# Side-chain substitutions in a nanobody against an ATP-cone domain-containing protein

The target is an ATP-cone domain-containing protein, or one domain of it: MVKFMARQGGLIDFDVNQIIQSIMAAQEAVEMSSFDQALQIAMIVQGKYLHQLVVTPHEIDEEVEDLLMELNPKVARAYITRRVTKLVTQDLQNAAGNQ

The starting nanobody, numbered sequentially and not by an antibody scheme: EVQLVESGGRLVRTGGSLRLSCAASGFTDSIRSMGWFRQAPGKEREVVAAISLSYGYAWHADFVKGRFTISRDNAKNTVYLQMNSLKPEDTAVYYCAAERPSPGGPSIDYWGQGTQVTVSS

Folding the sequences together gives this model.
């Protein structure tokens, strides 16, 4: 069953690979790479939202963070830090305006 | 013990294609996933692609999606990385890696020696 994930003002095809990408980036930041764990978490998240028409990035991040905090708190903290860093970087770029 | 042997790295021109191979031997029943990492001089190592041996699910990093494809043969002992539309920024040592379950949490347990891929202009 294909689910759409809402992004910045639009809908896209659901792509579990994006969830895996985000988790593995956090794992690599703390040198704890595990494709098996990233895949398992992504499949759990996919299964949780299987029957929803639309899933938001916030819902995905919240579920991933909850699962990571239970399974590997060091990776969970890296995941949260990376998400916050991306938001701050975007805010700084927007505040710079024409730069 | 598991041994990983990479092959296939060489010099190719921009836009060219190359296939890397990684053969796993020894006690391979415990391996849950295999994958490819790369490291260019002066850069941090980065994951390129991975495949679950249990589910057969293949994953590719965004920077190679559409250009690289990870696969395995039916024997479950060899994985490949098909590399198309190669760019100079793909120049790196490519490492095969294997993961097995660990009581202390997941981590990459086995690494190959690396195979050099060089993409010329």
């Amino acid at each position: 069953m294909v689910k759409f994930m809402a992004r910045q003002g639009g809908l896209i095809d659901f792509d579990v690979n994006q969830i895996i990408q985000s988790i593995m980036a956090a794992q690599e930041a703390v040198e704890m790479s595990s494709f098996d764990q990233a895949l398992q978490i992504a499949m759990i998240v996919q299964g949780k939202y299987l029957h929803q028409l639309v899933v938001t990035p916030h819902e995905i991040d919240e579920e991933v963070e909850d699962l990571l905090m239970e399974l590997n708190p060091k990776v969970a903290r890296a995941y949260i830090t990376r998400r916050v860093t991306k938001l701050v970087t975007q805010d700084l770029q927007n505040a710079a305006g024409n730069q | 013990e598991v041994q990983l042997v990479e092959s296939g790295g060489r010099l190719v021109r921009t836009g060219g294609s190359l296939r890397l191979s990684c053969a796993a031997s020894g006690f391979t029943d415990s391996i849950r996933s295999m994958g490819w990492f790369r490291q260019a001089p002066g850069k941090e190592r980065e994951v390129v692609a991975a495949i679950s041996l249990s589910y057969g699910y293949a994953w590719h990093a965004d920077f190679v999606k559409g250009r690289f494809t990870i696969s395995r043969d039916n024997a479950k002992n060899t994985v490949y990385l098909q590399m198309n539309s190669l760019k100079p920024e793909d120049t790196a040592v490519y490492y095969c890696a294997a993961e097995r379950p660990s009581p202390g949490g997941p981590s990459i347990d086995y690494w190959g020696q690396g195979t050099q891929v060089t993409v010329s202009s």

All structures and binding effects described here are predicted by computation, and none is measured in the laboratory.

1. The I108F substitution, in the binder's CDR3, improves predicted binding. Ile108 only grazes target Ser33, whereas Phe108 lies against target Ser33, Ser34 and Phe35 and forms a main-chain hydrogen bond with the backbone of that Ser33. Nearby, binder Pro106 gains a backbone hydrogen bond to target Ser34 and contact with target Asp36. The broad ring probably seats CDR3 more closely where the target's loop runs into a helix. This mutant becomes the incumbent, the best design so far and the basis for further substitutions.

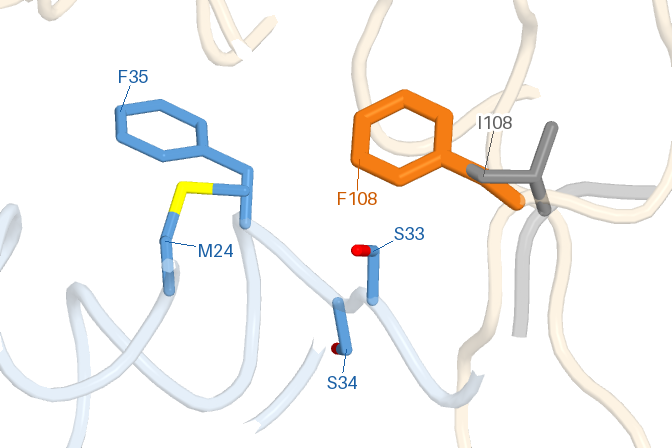
I108F beside target Met24, Ser33, Ser34 and Phe35, with the old side chain in gray, the new one in orange and target residues in blue. These views use one predicted model apiece and draw its polar contacts as dashes; a bond that most other predictions lack is treated as absent in the text.

2. With W59L in CDR2 and E99Q in CDR3, the nanobody is predicted to bind far worse. In the incumbent, Trp59 covers target Asn17, Ile20, Gln21, Met24 and Phe35, while Glu99 hydrogen-bonds to target Ser34 and the backbone of Phe35 and Asp36. Leucine offers less surface, and glutamine removes a charge. The mutant cannot be placed reliably on the target, and either change could be responsible. Neither is kept.

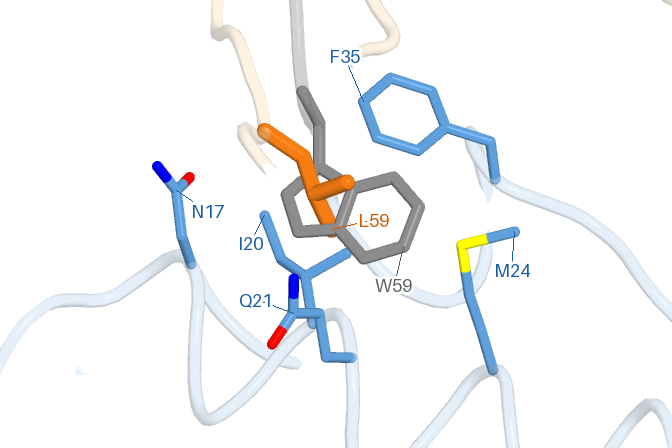
W59L with target Asn17, Ile20, Gln21, Met24 and Phe35.

3. Pairing S33A in CDR1 with Y57F in CDR2 is expected to reduce affinity. Binder residue 33 touches target Phe35 as either serine or alanine. Phe57 keeps the tyrosine's contact with target Leu39 and adds Ile20 and Phe35, but has no hydroxyl to bond with target Asn17. Binder Asp62 also loses its hydrogen bond to target Gln18. The added nonpolar contact seems not to repay these polar losses, and the incumbent stays.

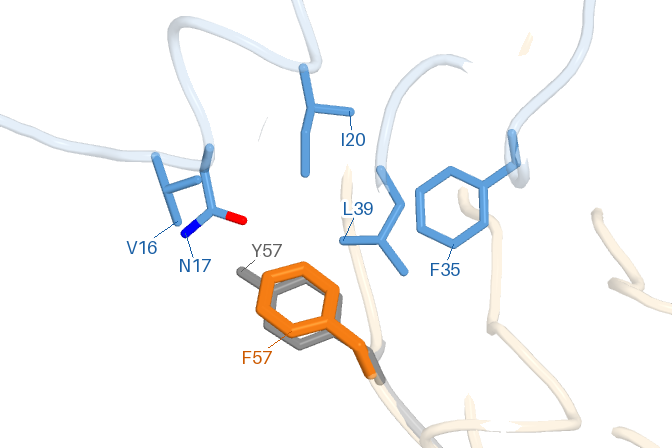
Y57F among target Val16, Asn17, Ile20, Phe35 and Leu39.

4. For S52Y in CDR2 together with E99I, predicted binding is greatly reduced. Binder Ser52 lies just within reach of target Phe35 and Leu39, where a tyrosine may not fit. Isoleucine at 99 cannot reproduce the glutamate's side-chain hydrogen bonds. No dependable model of the complex emerges to distinguish these explanations, and both substitutions are dropped.

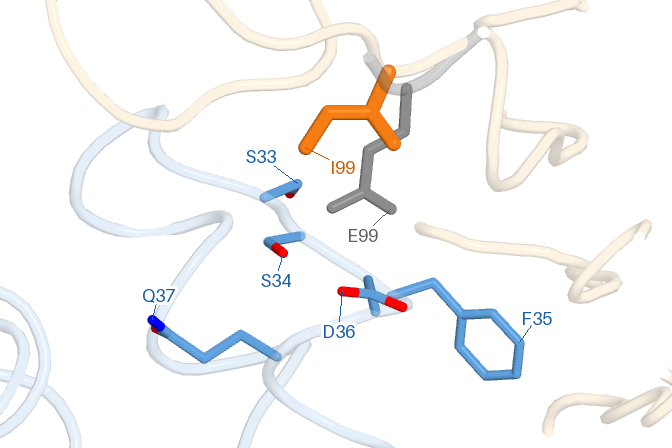
E99I laid onto the incumbent's pose, beside target Ser33 through Gln37.

5. Two CDR2 substitutions, S52I and Y57Q, are together expected to hurt binding severely. The first puts a branched side chain near target Phe35 and Leu39. The second removes the tyrosine that rests on target Leu39 and hydrogen-bonds to Asn17. Crowding and lost contact are both plausible causes, but the mutant's placement is too uncertain to show either. The incumbent is retained.

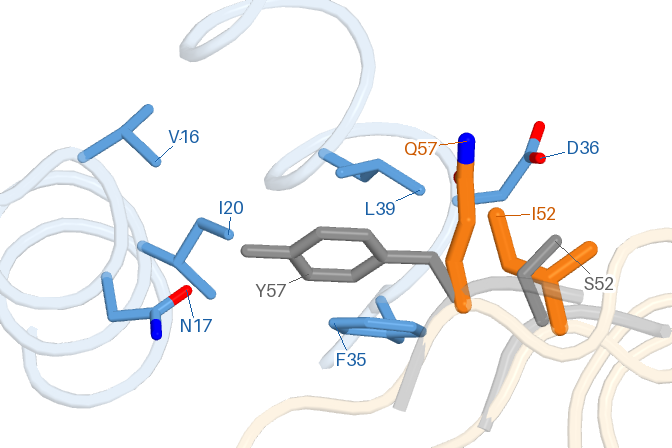
Y57Q and S52I superimposed on the incumbent's pose, near target Asn17, Ile20, Phe35 and Leu39.

6. The single mutant S52I is predicted to bind far worse than the incumbent. It too lacks a reliable binding orientation, so this substitution suffices for a large loss even with Tyr57 intact. Serine's slight contact with target Phe35 and Leu39 need not mean there is room to fill: the position may require a small or polar side chain. Ser52 stays, and the separate effect of Y57Q remains unknown.

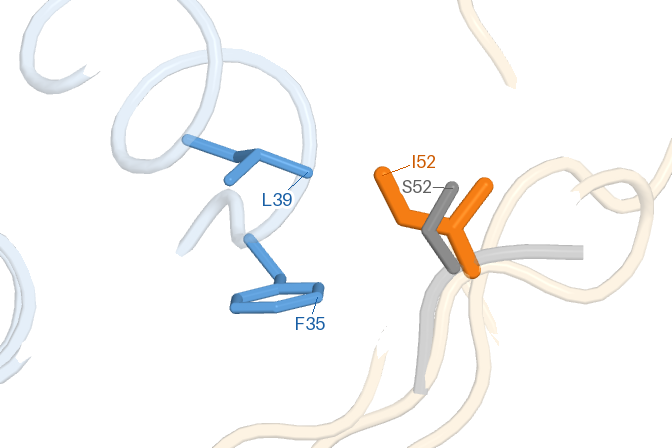
S52I laid onto the incumbent's pose, next to target Phe35 and Leu39.

7. Combining R32Q in CDR1 with E99R sharply reduces predicted binding. Both original residues engage target Asp36, Arg32 through a salt bridge and Glu99 through packing and a hydrogen bond to its backbone. Glutamine cannot supply the positive charge, and arginine at 99 replaces a hydrogen-bond acceptor with a longer donor. These are likely liabilities, although the new contacts cannot be modelled with confidence. The pair is discarded.

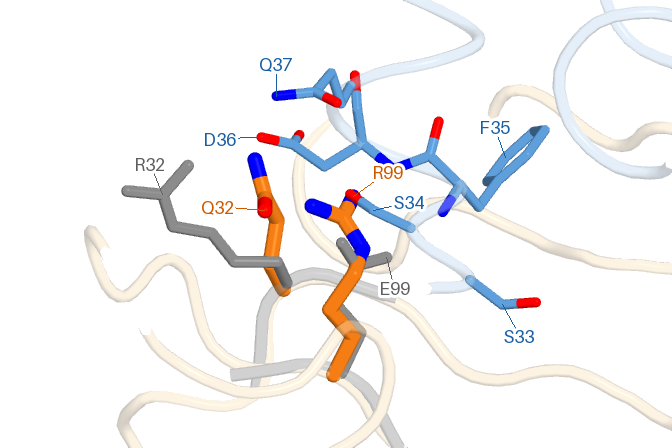
E99R and R32Q overlaid on the incumbent's pose, with target Ser33 through Gln37.

8. The mutant carrying S54K in CDR2 and F108Y is expected to have much lower affinity. The nanobody shifts on the target. Position 54, previously without a steady partner, forms a salt bridge to target Asp66, while the ring at 108 leaves target Ser33, Ser34 and Phe35 for Leu87 and Val88. Binder Arg32 loses its salt bridge, and framework Phe37 parts from target Glu28 and Ser33. The new contacts apparently fail to replace the old ones. Either substitution might drive the shift, and neither is carried forward.

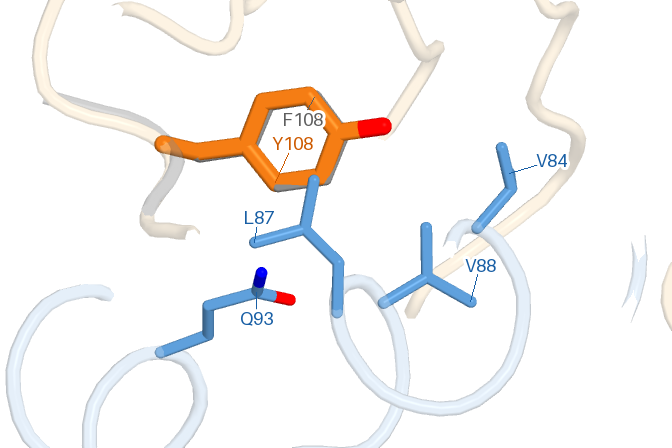
F108Y with the old binder laid onto the new pose, near target Val84, Leu87, Val88 and Gln93.

9. Predicted binding is strongly reduced by the adjacent CDR3 substitutions S107T and F108V. Thr107 does more than the serine it replaces, contacting target Met32 and Ser34 and hydrogen-bonding to the backbone of target Ser33. Val108, however, only brushes that Ser33. Binder Pro106 loses its hydrogen bond to target Ser34, binder Ser33 leaves target Phe35, and binder Phe37 leaves target Glu28. Loss of the ring is the likelier cause, since isoleucine also serves less well here. The incumbent stands.

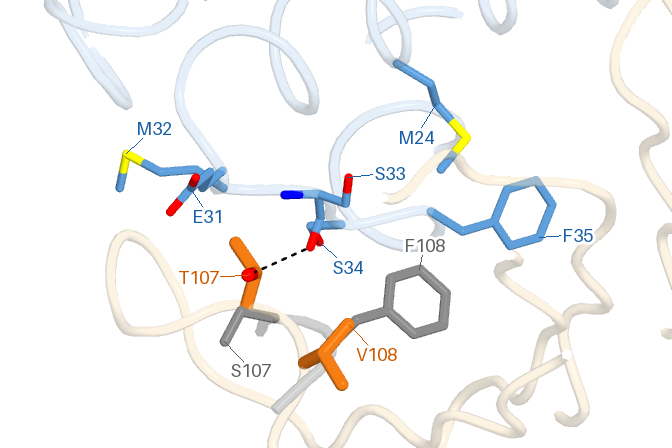
F108V and S107T beside target Met24 and Glu31 through Phe35.

10. Introducing W59R and F108H gives a mutant predicted to bind far worse. Arginine brings a flexible, charged chain to the place where tryptophan covers the target's nonpolar Ile20, Met24 and Phe35. Histidine offers a smaller, more polar ring where Phe108 meets target Ser33 through Phe35. Two packing surfaces are probably weakened at once, though no trustworthy bound structure is obtained. Both original residues are kept.

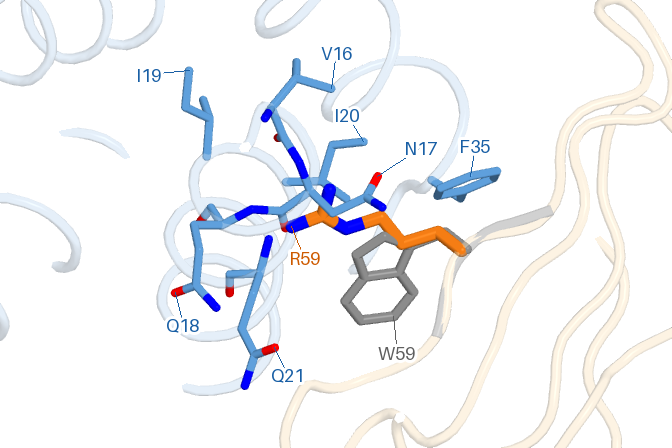
W59R laid onto the incumbent's pose, with target Val16 through Gln21 and Phe35.

11. On its own, Y57R is expected to hurt binding. Arg57 still lies against target Leu39, but the hydrogen bond to target Asn17 disappears, and a new contact between binder Tyr55 and target Met43 does not make up the difference. As the Phe57 mutant also suggests, tyrosine may suit this site because it combines a packing surface with a well-placed hydroxyl. Tyr57 remains.

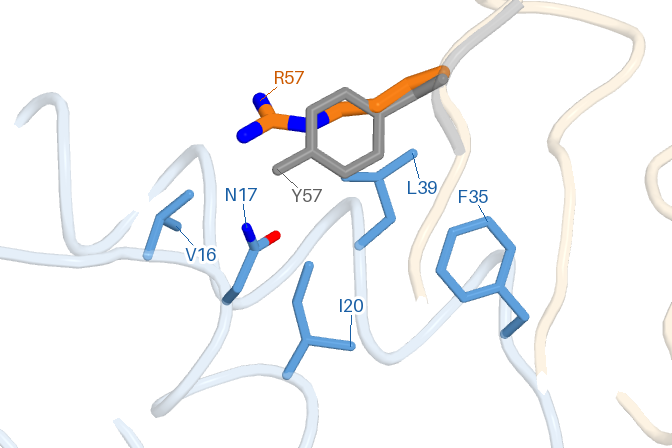
Y57R with target Val16, Asn17, Ile20, Phe35 and Leu39.

12. With W59I alone, predicted binding is greatly reduced. Isoleucine retains contact with target Asn17, Ile20 and Phe35 but no longer reaches Gln21 or Met24, and the hydrogen bond to the Asn17 backbone is lost. Hydrophobic character alone thus appears insufficient. The indole is wide enough to span residues from two target helices and also carries a hydrogen-bond donor. The incumbent keeps Trp59.

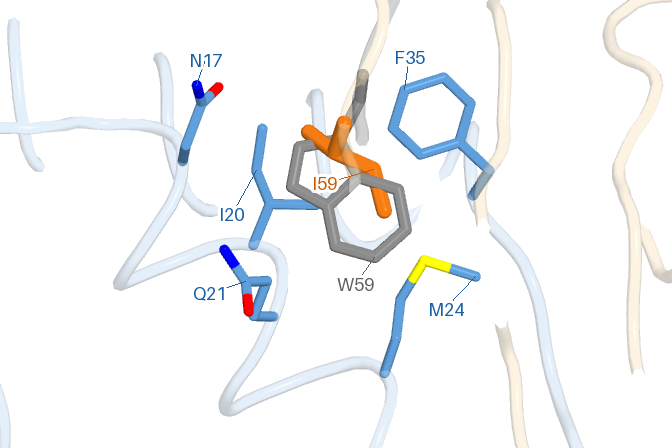
W59I against target Asn17, Ile20, Gln21, Met24 and Phe35.

13. Together, Y55F in CDR2 and S107Y in CDR3 are expected to enhance affinity. Residue 55 only skims target Leu39, with or without its hydroxyl. Ser107 has marginal contact with target Ser33 and Ser34, whereas Tyr107 spreads across target Met32, Ser34 and Gln37 and hydrogen-bonds to Asn72. Binder Pro106 also gains a backbone hydrogen bond to target Gln37. The contacts point to the tyrosine's longer reach, although neither substitution is tested alone. Both pass into the new incumbent.

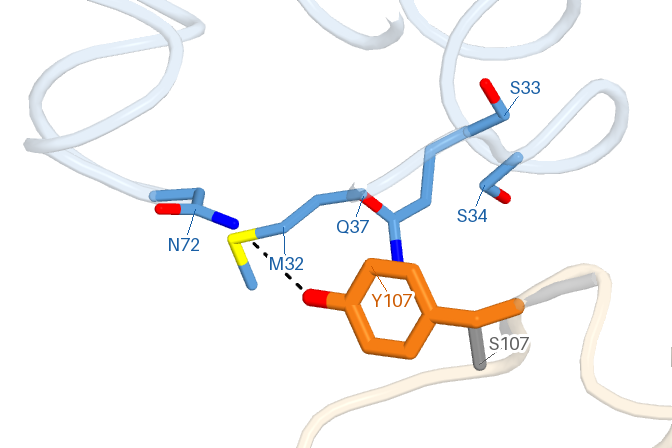
S107Y among target Met32, Ser33, Ser34, Gln37 and Asn72.

14. A mutant with I51Y in CDR2 and E99R is predicted to bind far worse than this incumbent. Ile51 scarcely meets target Phe35, while Glu99 hydrogen-bonds to target Ser34 and the backbone of Phe35 and Asp36. Glu99 also sits near the negative charge of Asp36, so a positive residue might look attractive. Yet neither mutant containing Arg99 yields a credible complex, and this pair is set aside too.

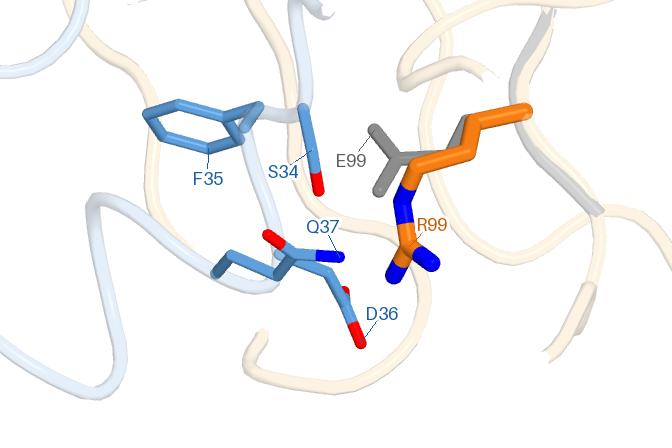
E99R superimposed on the incumbent's pose, beside target Ser34 through Gln37.

15. The lone substitution E99L is expected to reduce affinity severely. Leucine has roughly the bulk of glutamate but none of its side-chain hydrogen bonding, and the mutant has no well-defined position on the target. Target Phe35 and Asp36 begin a helix, where free backbone NH groups generally favor a negatively charged acceptor. Glu99 probably caps this helix end, a benefit that would outweigh repulsion from Asp36 and fits the losses in mutants bearing glutamine, isoleucine or arginine. Glu99 is retained.

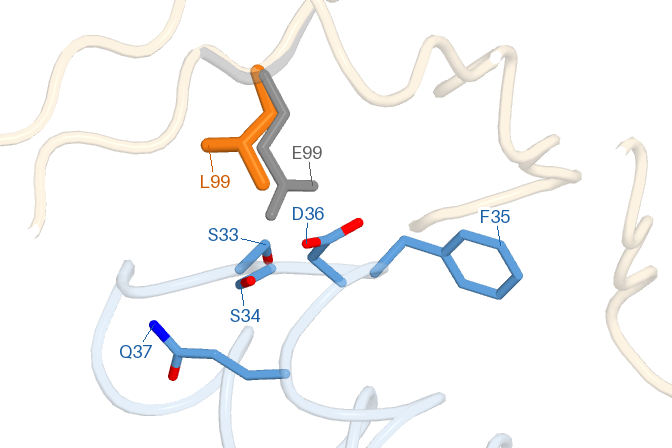
E99L laid onto the incumbent's pose, with target Ser33 through Gln37.

16. When the reversion F55Y accompanies Y57I, predicted binding is reduced. Residue 55 stays at the fringe of target Leu39. Ile57 keeps contact with Leu39 but gives up target Met43 and the hydrogen bond to Asn17, while binder Pro106 and Tyr107 lose their interactions with target Gln37. The result agrees with a preference for tyrosine at 57, without excluding a contribution from 55. The incumbent is unchanged.

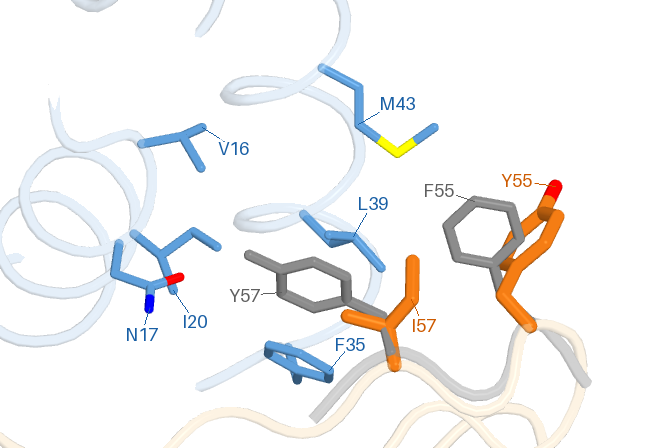
Y57I and F55Y near target Asn17, Ile20, Phe35, Leu39 and Met43.

17. The combination of S52V in CDR2 and G105K in CDR3 is expected to hurt binding greatly. Val52 contacts target Phe35, as Ser52 does in this incumbent. Gly105 lightly touches target Gln37, but Lys105 finds no steady partner. Binder Pro106 and Tyr107 disengage from Gln37, and Pro106 also from target Asp36, although Tyr57 gains contact with target Phe35. Replacing glycine may distort CDR3, and valine may share isoleucine's poor fit at 52. Neither substitution is adopted.

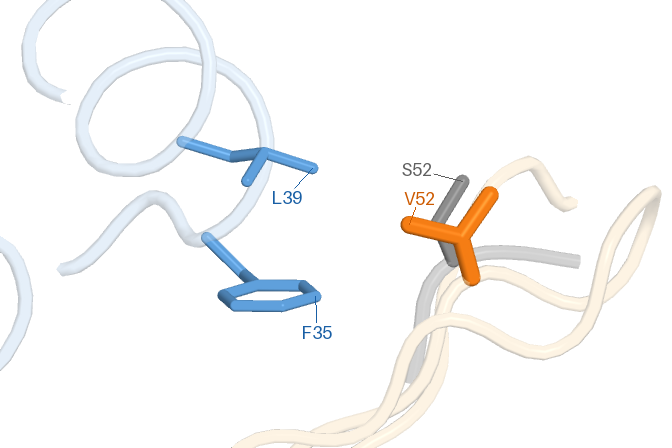
S52V beside target Phe35 and Leu39.

The best design overall is mutant 13, which carries Y55F, S107Y and I108F. It is predicted to bind far better than the starting nanobody, and its interface is modelled with moderate confidence.

Its sequence is: EVQLVESGGRLVRTGGSLRLSCAASGFTDSIRSMGWFRQAPGKEREVVAAISLSFGYAWHADFVKGRFTISRDNAKNTVYLQMNSLKPEDTAVYYCAAERPSPGGPYFDYWGQGTQVTVSS

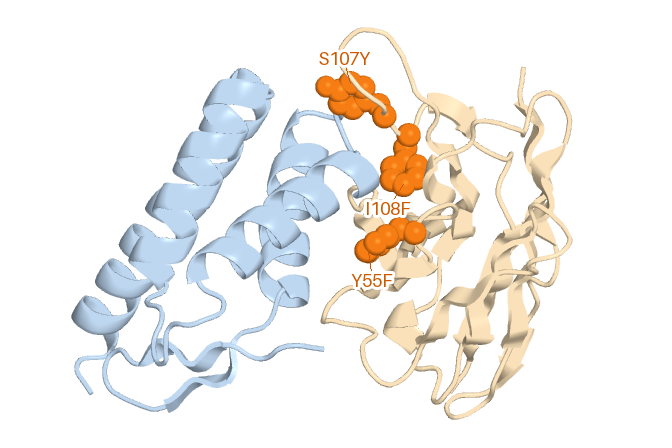
The whole final complex, with the target in pale blue, the binder in pale orange and the side chains that differ from the start as orange spheres.

The predictions favor a binder that surrounds target Phe35 and the loop leading into its helix while satisfying nearby backbone groups. Single substitutions give the clearest evidence. Binder position 99 favors glutamate, apparently as an acceptor at the start of that helix. Position 59 favors tryptophan, which spans the target's Ile20, Met24 and Phe35 and bonds to the Asn17 backbone. Position 108 favors a phenyl ring against target Ser33 through Phe35, position 57 a tyrosine linking target Leu39 and Asn17, and position 52 the small, polar serine.

Support is less direct for the binder's Tyr107, which reaches target Gln37 and Asn72, for Arg32 opposite target Asp36, and for Gly105, because each position changes only alongside another. Phe55 has no clear role in the contacts. Framework residues, including Val47 against target Met24 and Lys65 paired with target Asp15, complete the modelled interface but are untested.

The changes to avoid, on these predictions, are replacing the interface rings with aliphatic or charged side chains, adding bulk at 52, and giving up the hydrogen bonds at 57 or 99 for extra nonpolar surface or a seemingly better charge match.